# Fitting a helical minibinder to a charged surface

A charged protein surface poses a problem of exchange. Its side chains are already well solvated, so a binder must repay the water it displaces with ion pairs, hydrogen bonds or nonpolar packing. The site studied here, on a bacterial DUF2000 domain-containing protein, was largely helical and mixed arginines and lysines with acidic and aliphatic residues.

Target sequence: MPDDPLTPPFSTKIAVLVRDDLASWQRLNVTAFLVSGLTAAHPELVGDAYQDADGRKYLSLLGVPILVFEGSAATLRAARSRALLRDLPLAIYTRDMFGTGHDAANRATVATVAGEALDLVGLALHGPKNAVDKILKGSHLHP

Starting minibinder: SNMTPEQIREMIRELQQIYRELLSDIRSDQREKAQTGSKDRAKQLEEWIQENKVLAQRVSDKIQKLRQ

Backbone model:
Amino acid sequence: MPDDPLTPPFSTKIAVLVRDDLASWQRLNVTAFLVSGLTAAHPELVGDAYQDADGRKYLSLLGVPILVFEGSAATLRAARSRALLRDLPLAIYTRDMFGTGHDAANRATVATVAGEALDLVGLALHGPKNAVDKILKGSHLHP
Amino acid sequence: SNMTPEQIREMIRELQQIYRELLSDIRSDQREKAQTGSKDRAKQLEEWIQENKVLAQRVSDKIQKLRQ
């Protein structure tokens, strides 16, 4: 978030959309993994390291707000379609990925399914504010 | 990929809904562009209109391919 009143606000936003039939811990877990993909794709959004009053330093975080939404299976499917039509990179998480033990198996579960047939349980994106809002039609802010 | 006929019909319904949304957004942006006195706002709206026209054509093309 810009702190200088002369700096215009961000024209882009970060949104995470999780499936509304997940358990609470699953929603938290999926959100954490999806944000890791966004961070890797957008390292320029990472802020400075934190420092406490004693001078101890802590790892940086993303320097922009992350909004988390929830929606139905159909809502996630449409959001994927809208993002792909706009050529916006997506991080995705599928239900099959809960059943694996490691990264290579996760990749295999996705690679064997047509994109339209994926059982999406989460997705995340960064993009122009107007585009992200349109992509998220049908969702609502996570309680 | 090989979708069932039911999956194809569901995808077409989804794409048709997205197409209608894009057209509605274009019409809304055209109306606002005709009403605004701001050159900056008019330029932004024109950019969105053109982007949405490209997206609408992509949706139309995808629907046609699924019907083949």

All structures and binding outcomes described here were computed rather than measured. Each trial altered the parent sequence, meaning the best design up to that point. Residues cited with numbers up to 68 belong to the binder, and those with higher numbers to the target.

## Trial 1. E14Y and W48S

What E14Y and W48S did, in essence, was sharply reduce predicted binding. E14, on helix 1, had formed a salt bridge with target R77 and hydrogen bonds with S81 and the A78 backbone. W48, on helix 2, had rested against target N130. The variant could not be placed reliably, and neither substitution could be blamed alone.

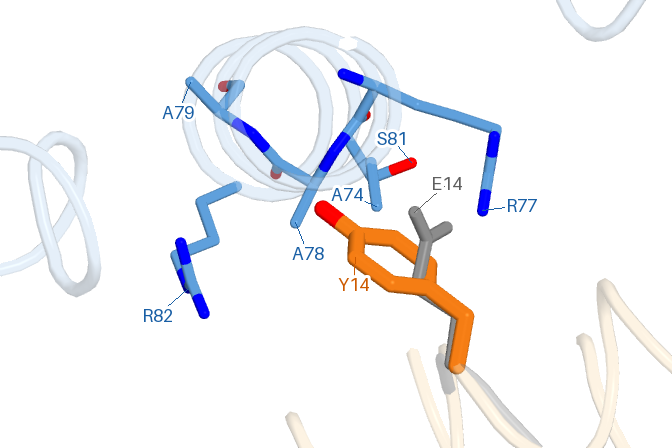
E14Y is overlaid on the parent's pose near target R77, A78 and S81, with the old side chain gray, the new one orange and target residues blue. Only one of the repeated predictions is pictured each time, with dashes for its possible hydrogen bonds; the description keeps to bonds found in a majority of the models.

## Trial 2. I18A and D25E

The model suggested that I18A with D25E left affinity lower than before. On helix 1, I18 had lain against target R82, while D25 paired with K134 and K137. No dependable pose emerged. Lost nonpolar bulk or a displaced carboxylate may have been responsible.

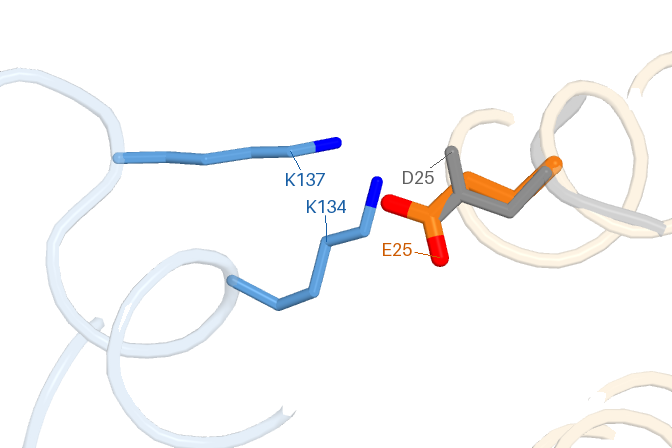
D25E is overlaid on the parent's pose beside target K134 and K137.

## Trial 3. E14N and D25L

Under E14N and D25L, predicted binding was impaired. Both substitutions removed acids that had paired with basic target residues, and the binder settled differently: N14 found no steady partner, and L25 lay against target H102.

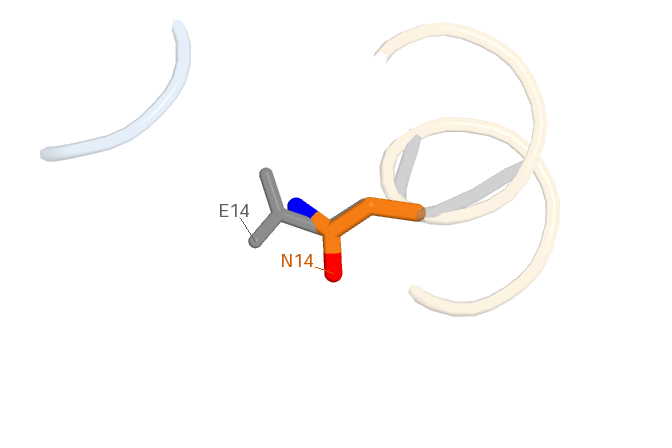
E14N is shown with the parent superimposed on the variant and no target residue drawn.

## Trial 4. E21Q

E21Q made computed binding much weaker. E21, on helix 1, had formed a salt bridge with target R82, and the variant had no reliable pose. Because glutamine is nearly the same size as glutamate, the charge was probably what mattered.

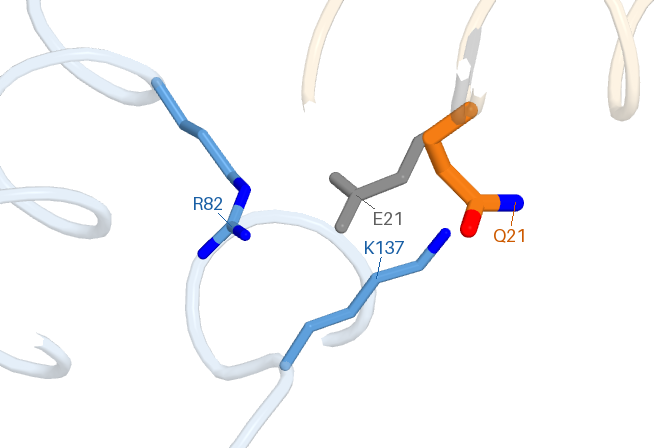
E21Q is overlaid on the parent's pose beside target R82 and K137.

## Trial 5. E14Y and W48Q

In the variant with E14Y and W48Q, the modelled association was weaker than in the parent sequence. The binder shifted, trading contacts around target R77 and N130 for glancing ones, Y14 with R107 and A111, and Q48 with G101 and H102. These were apparently poor compensation.

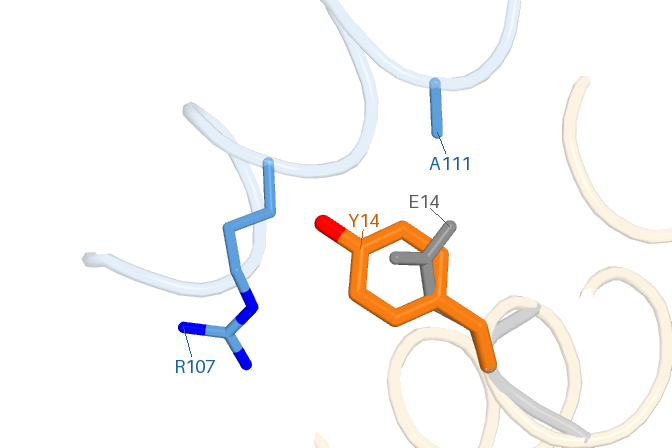
E14Y is shown in the variant's pose near target R107 and A111.

## Trial 6. S1H and R58V

The effect of S1H and R58V was to reduce predicted binding greatly. The terminal S1 had only grazed target A114, whereas R58, on helix 2, had hydrogen-bonded to the L85 backbone and paired with D87. Valine's side chain can do neither, making it the likelier cause, though no trustworthy pose was available to check.

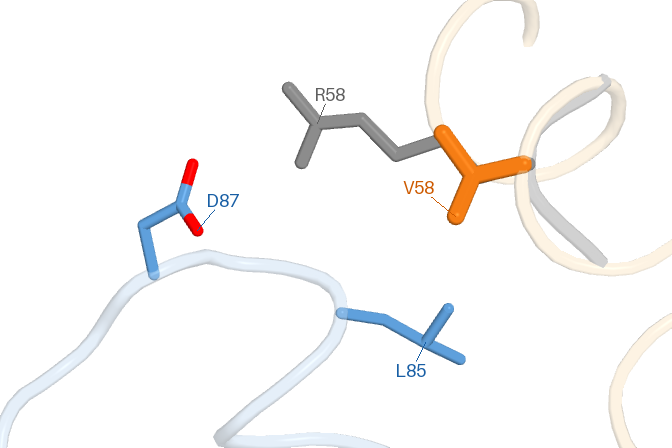
R58V is overlaid on the parent's pose beside target L85 and D87.

## Trial 7. V59A

The model suggested that V59A left affinity higher than before. Alanine kept valine's contact from helix 2 to target L85, although binder K62 lost its salt bridge to E116. A smaller side chain may have seated the helix more comfortably, but the contacts alone did not explain the gain. This variant became the parent sequence.

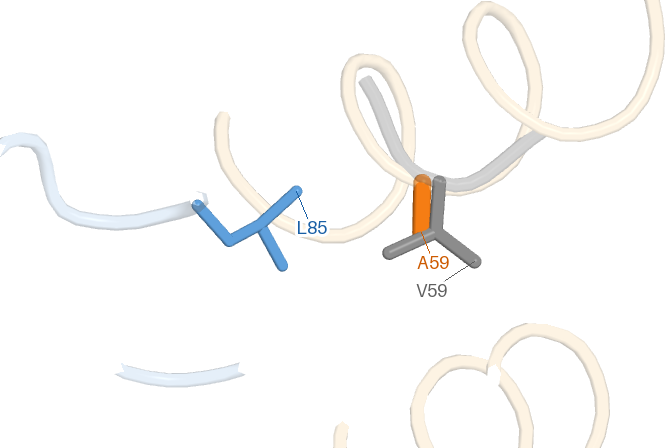
V59A is shown beside target L85.

## Trial 8. R58F

Under R58F, computed binding was severely impaired. Arginine had lain against target L85, donated a hydrogen bond to its backbone and paired with D87. Phenylalanine gave no credible pose, suggesting that bulk could not replace the polar guanidinium group.

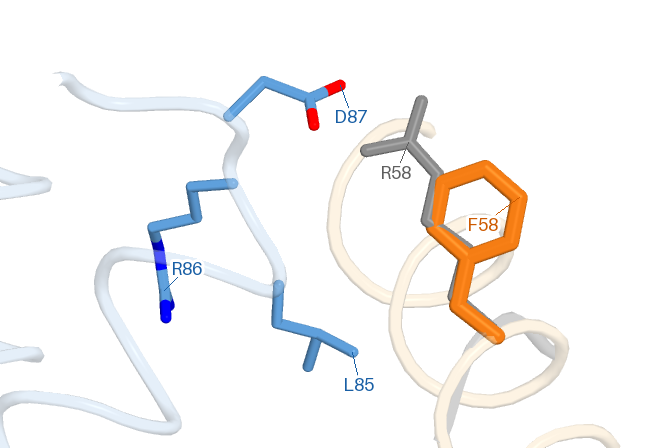
R58F is overlaid on the parent's pose near target L85, R86 and D87.

## Trial 9. D25W and R58I

D25W and R58I made predicted binding far weaker. Hydrophobic side chains replaced the charged partners of target K134 and D87, and the binder's placement became uncertain. Either loss might have sufficed.

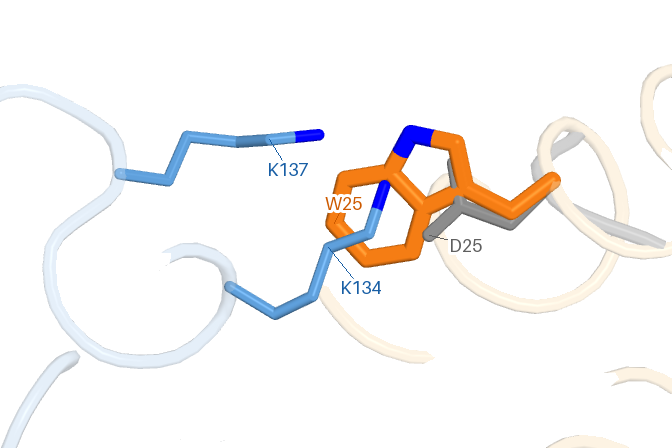
D25W is overlaid on the parent's pose beside target K134 and K137.

## Trial 10. E14L and I18E

With E14L and I18E, the modelled association was weaker than in the parent sequence. L14 exchanged glutamate's polar contacts for packing against target A78 and S81. E18 gained salt bridges to R82 and R86, as did E21 to K137, but binder E10 lost its pairing with R77 and W48 left N130. The new ion pairs perhaps failed to repay those losses and the cost of desolvating E18.

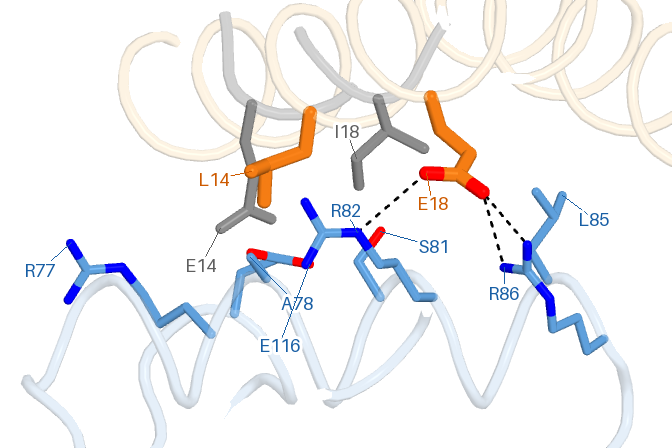
E14L and I18E are shown with target R77, A78, S81, R82 and R86.

## Trial 11. E14K and A59S

What E14K and A59S did was cut predicted binding steeply. No reliable pose was found. Lysine may have been repelled by target R77, glutamate's former partner, while serine introduced a hydroxyl where alanine had met the nonpolar L85.

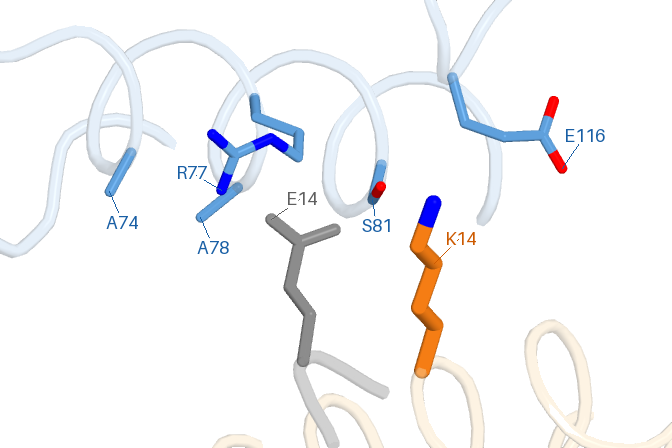
E14K is shown near target R77, A78, S81 and E116.

## Trial 12. M3I and E14K

The model suggested that M3I with E14K left affinity far lower than before. In the binder's opening loop, I3 did not maintain methionine's contact with target E116. K14 paired with E116 in place of R77, which also lost binder E10. A new salt bridge from D25 to target K137 evidently did not compensate.

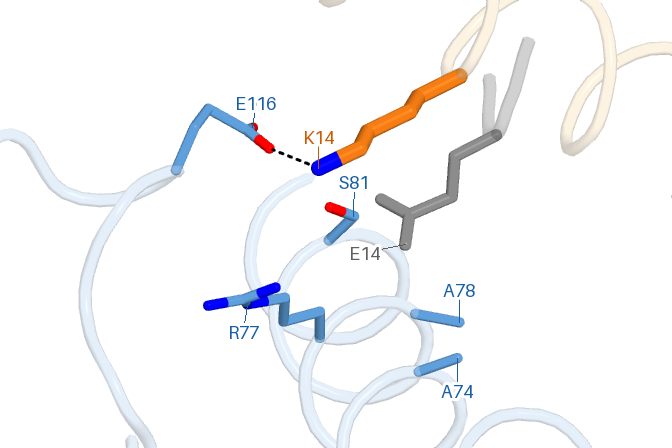
E14K is shown with target R77, S81 and E116.

## Trial 13. S1A and I18L

Under S1A and I18L, predicted binding was greatly impaired. A1 lost serine's slight touch on target A114, while L18 extended its packing from R82 to S81 and L85. Meanwhile E10 lost its salt bridge to R77, and E14 its packing against R77 and its hydrogen bond to A78. Leucine's different branching may have nudged helix 1 out of position, though it was not tested alone.

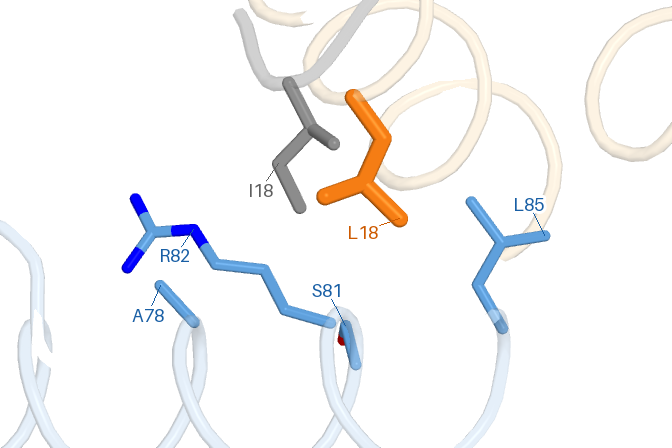
I18L is shown among target A78, S81, R82 and L85.

## Trial 14. L55K and A59S

L55K and A59S made computed binding much weaker. On helix 2, L55 had rested on target L85 and R86, and A59 on L85. The variant could not be positioned with confidence. Polar groups plausibly suited L85 poorly, and lysine may also have repelled R86.

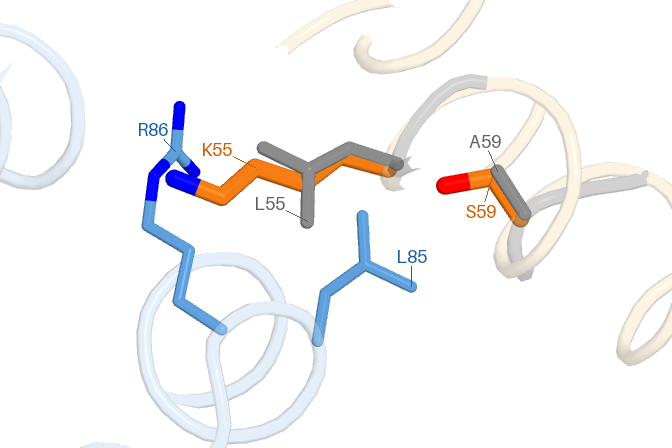
L55K and A59S are overlaid on the parent's pose beside target L85 and R86.

## Trial 15. M11Y and E14L

In the variant with M11Y and E14L, the predicted association was stronger than in the parent sequence. Y11, on helix 1, kept methionine's packing against target E116. L14 gave up glutamate's salt bridge and hydrogen bonds but stayed against R77 and A78, whose aliphatic portions may suit leucine. E14L had also appeared in the unfavorable pair of trial 10, so its own contribution remained unclear. Both substitutions were carried forward.

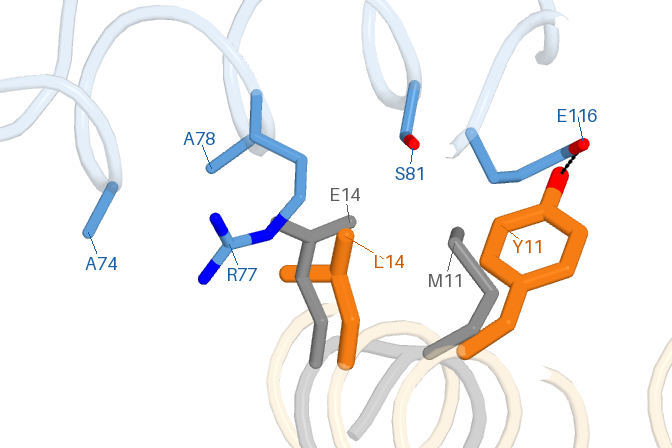
M11Y and E14L are shown with target R77, A78, S81 and E116.

## Trial 16. N52D and L55A

The effect of N52D and L55A was to boost predicted binding. On helix 2, N52 had only brushed target R86, whereas D52 formed salt bridges with R86 and K134. A55 kept contact with L85 but released R86, possibly making room for the aspartate.

Nearby pairings rearranged: binder D25 moved its salt bridge from K134 to K137, D29 took up K134, and R58 lost its pairing with D87. Better charge complementarity was a plausible reason for the joint gain, and this variant became the parent sequence.

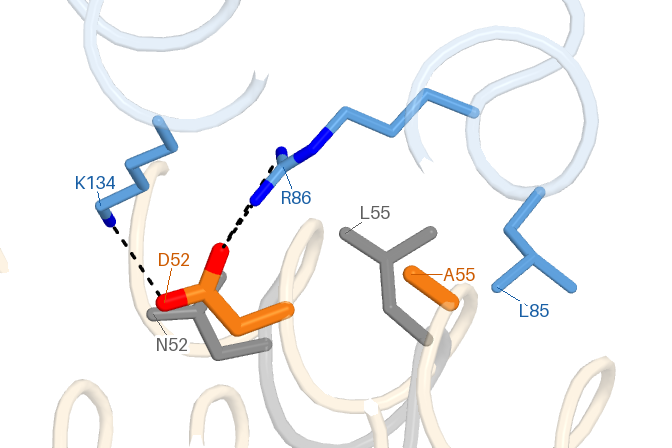
N52D and L55A are shown with target L85, R86 and K134.

## Trial 17. D25Q

The model suggested that D25Q left affinity far lower than before. Aspartate had lain against target K134 and paired with K137, whereas glutamine hydrogen-bonded to R82. I18 gained contact with L85, but target E116 lost its packing with M3 and a hydrogen bond from Y11. The carboxylate had probably helped hold helix 1 in register.

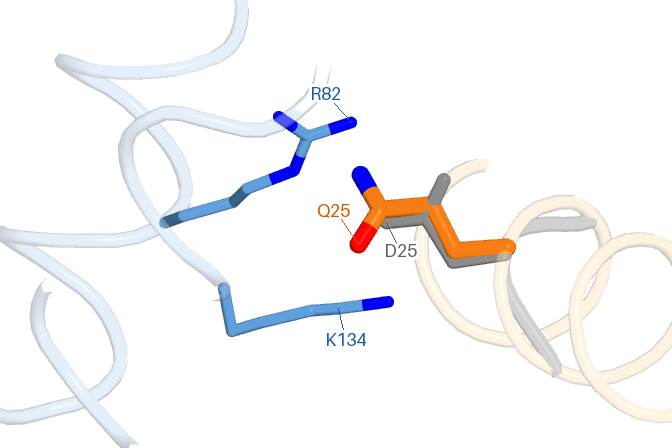
D25Q is shown in the variant's pose near target R82 and K134.

## Trial 18. L14Y and R58L

Under L14Y and R58L, computed binding was severely impaired, and no dependable pose remained. Tyrosine may have fitted poorly where leucine met target R77 and A78, and L58 could not supply arginine's hydrogen bond to the L85 backbone. The two effects were not separated.

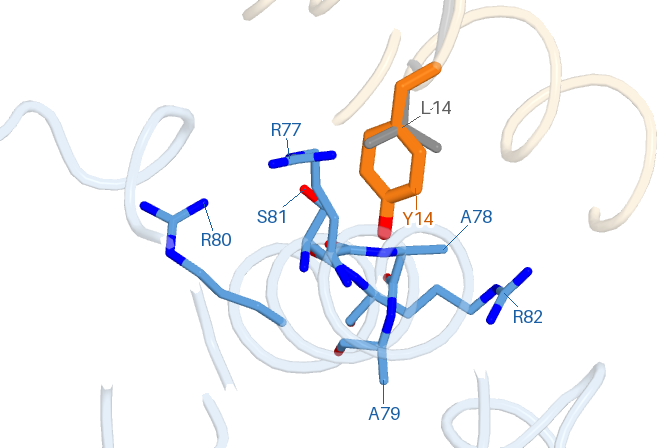
L14Y is overlaid on the parent's pose near target R77, A78 and S81.

## The resulting design

The best design came from trial 16. It carried M11Y, E14L, N52D, L55A and V59A, and its predicted binding was far stronger than that of the starting minibinder.

Final sequence: SNMTPEQIREYIRLLQQIYRELLSDIRSDQREKAQTGSKDRAKQLEEWIQEDKVAAQRASDKIQKLRQ

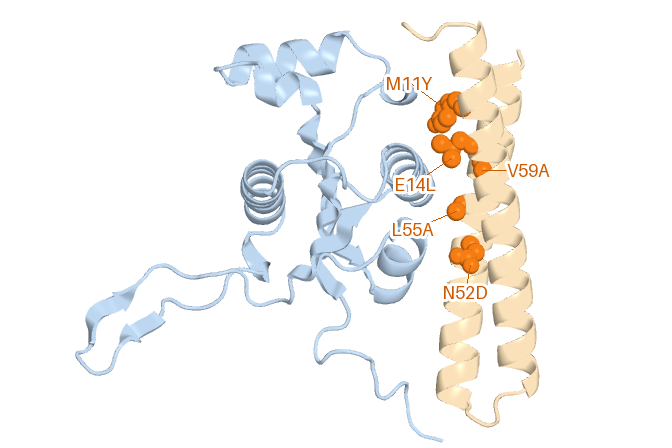
The final complex is shown with the target pale blue, the binder pale orange and side chains that differ from the start as orange spheres.

## What the target asked of a binder

The predictions favored acids placed opposite the target's basic residues: binder E21 at R82, D25 at K137, D29 at K134, and D52 at R86 and K134. The evidence was clearest at positions 21 and 25, where a neutral glutamine alone was very costly. They also favored arginine at binder position 58, whose hydrogen bond to the target L85 backbone persisted after its salt bridge was gone. Every variant with a hydrophobic replacement there fared far worse.

Elsewhere the preferred design relied largely on packing, with small alanines at 55 and 59 against target L85, isoleucine at 18 against S81 and R82, and W48 against N130. Leucine at 14 served beside R77 and A78 when accompanied by tyrosine at 11, which joined M3 at target E116.

The predictions disfavored variants with lysine or tyrosine at 14, replacements of I18, or polar residues at 55 and 59, although all of these came in paired substitutions. Added contacts were no guarantee of better predicted binding when existing ones were lost along the way.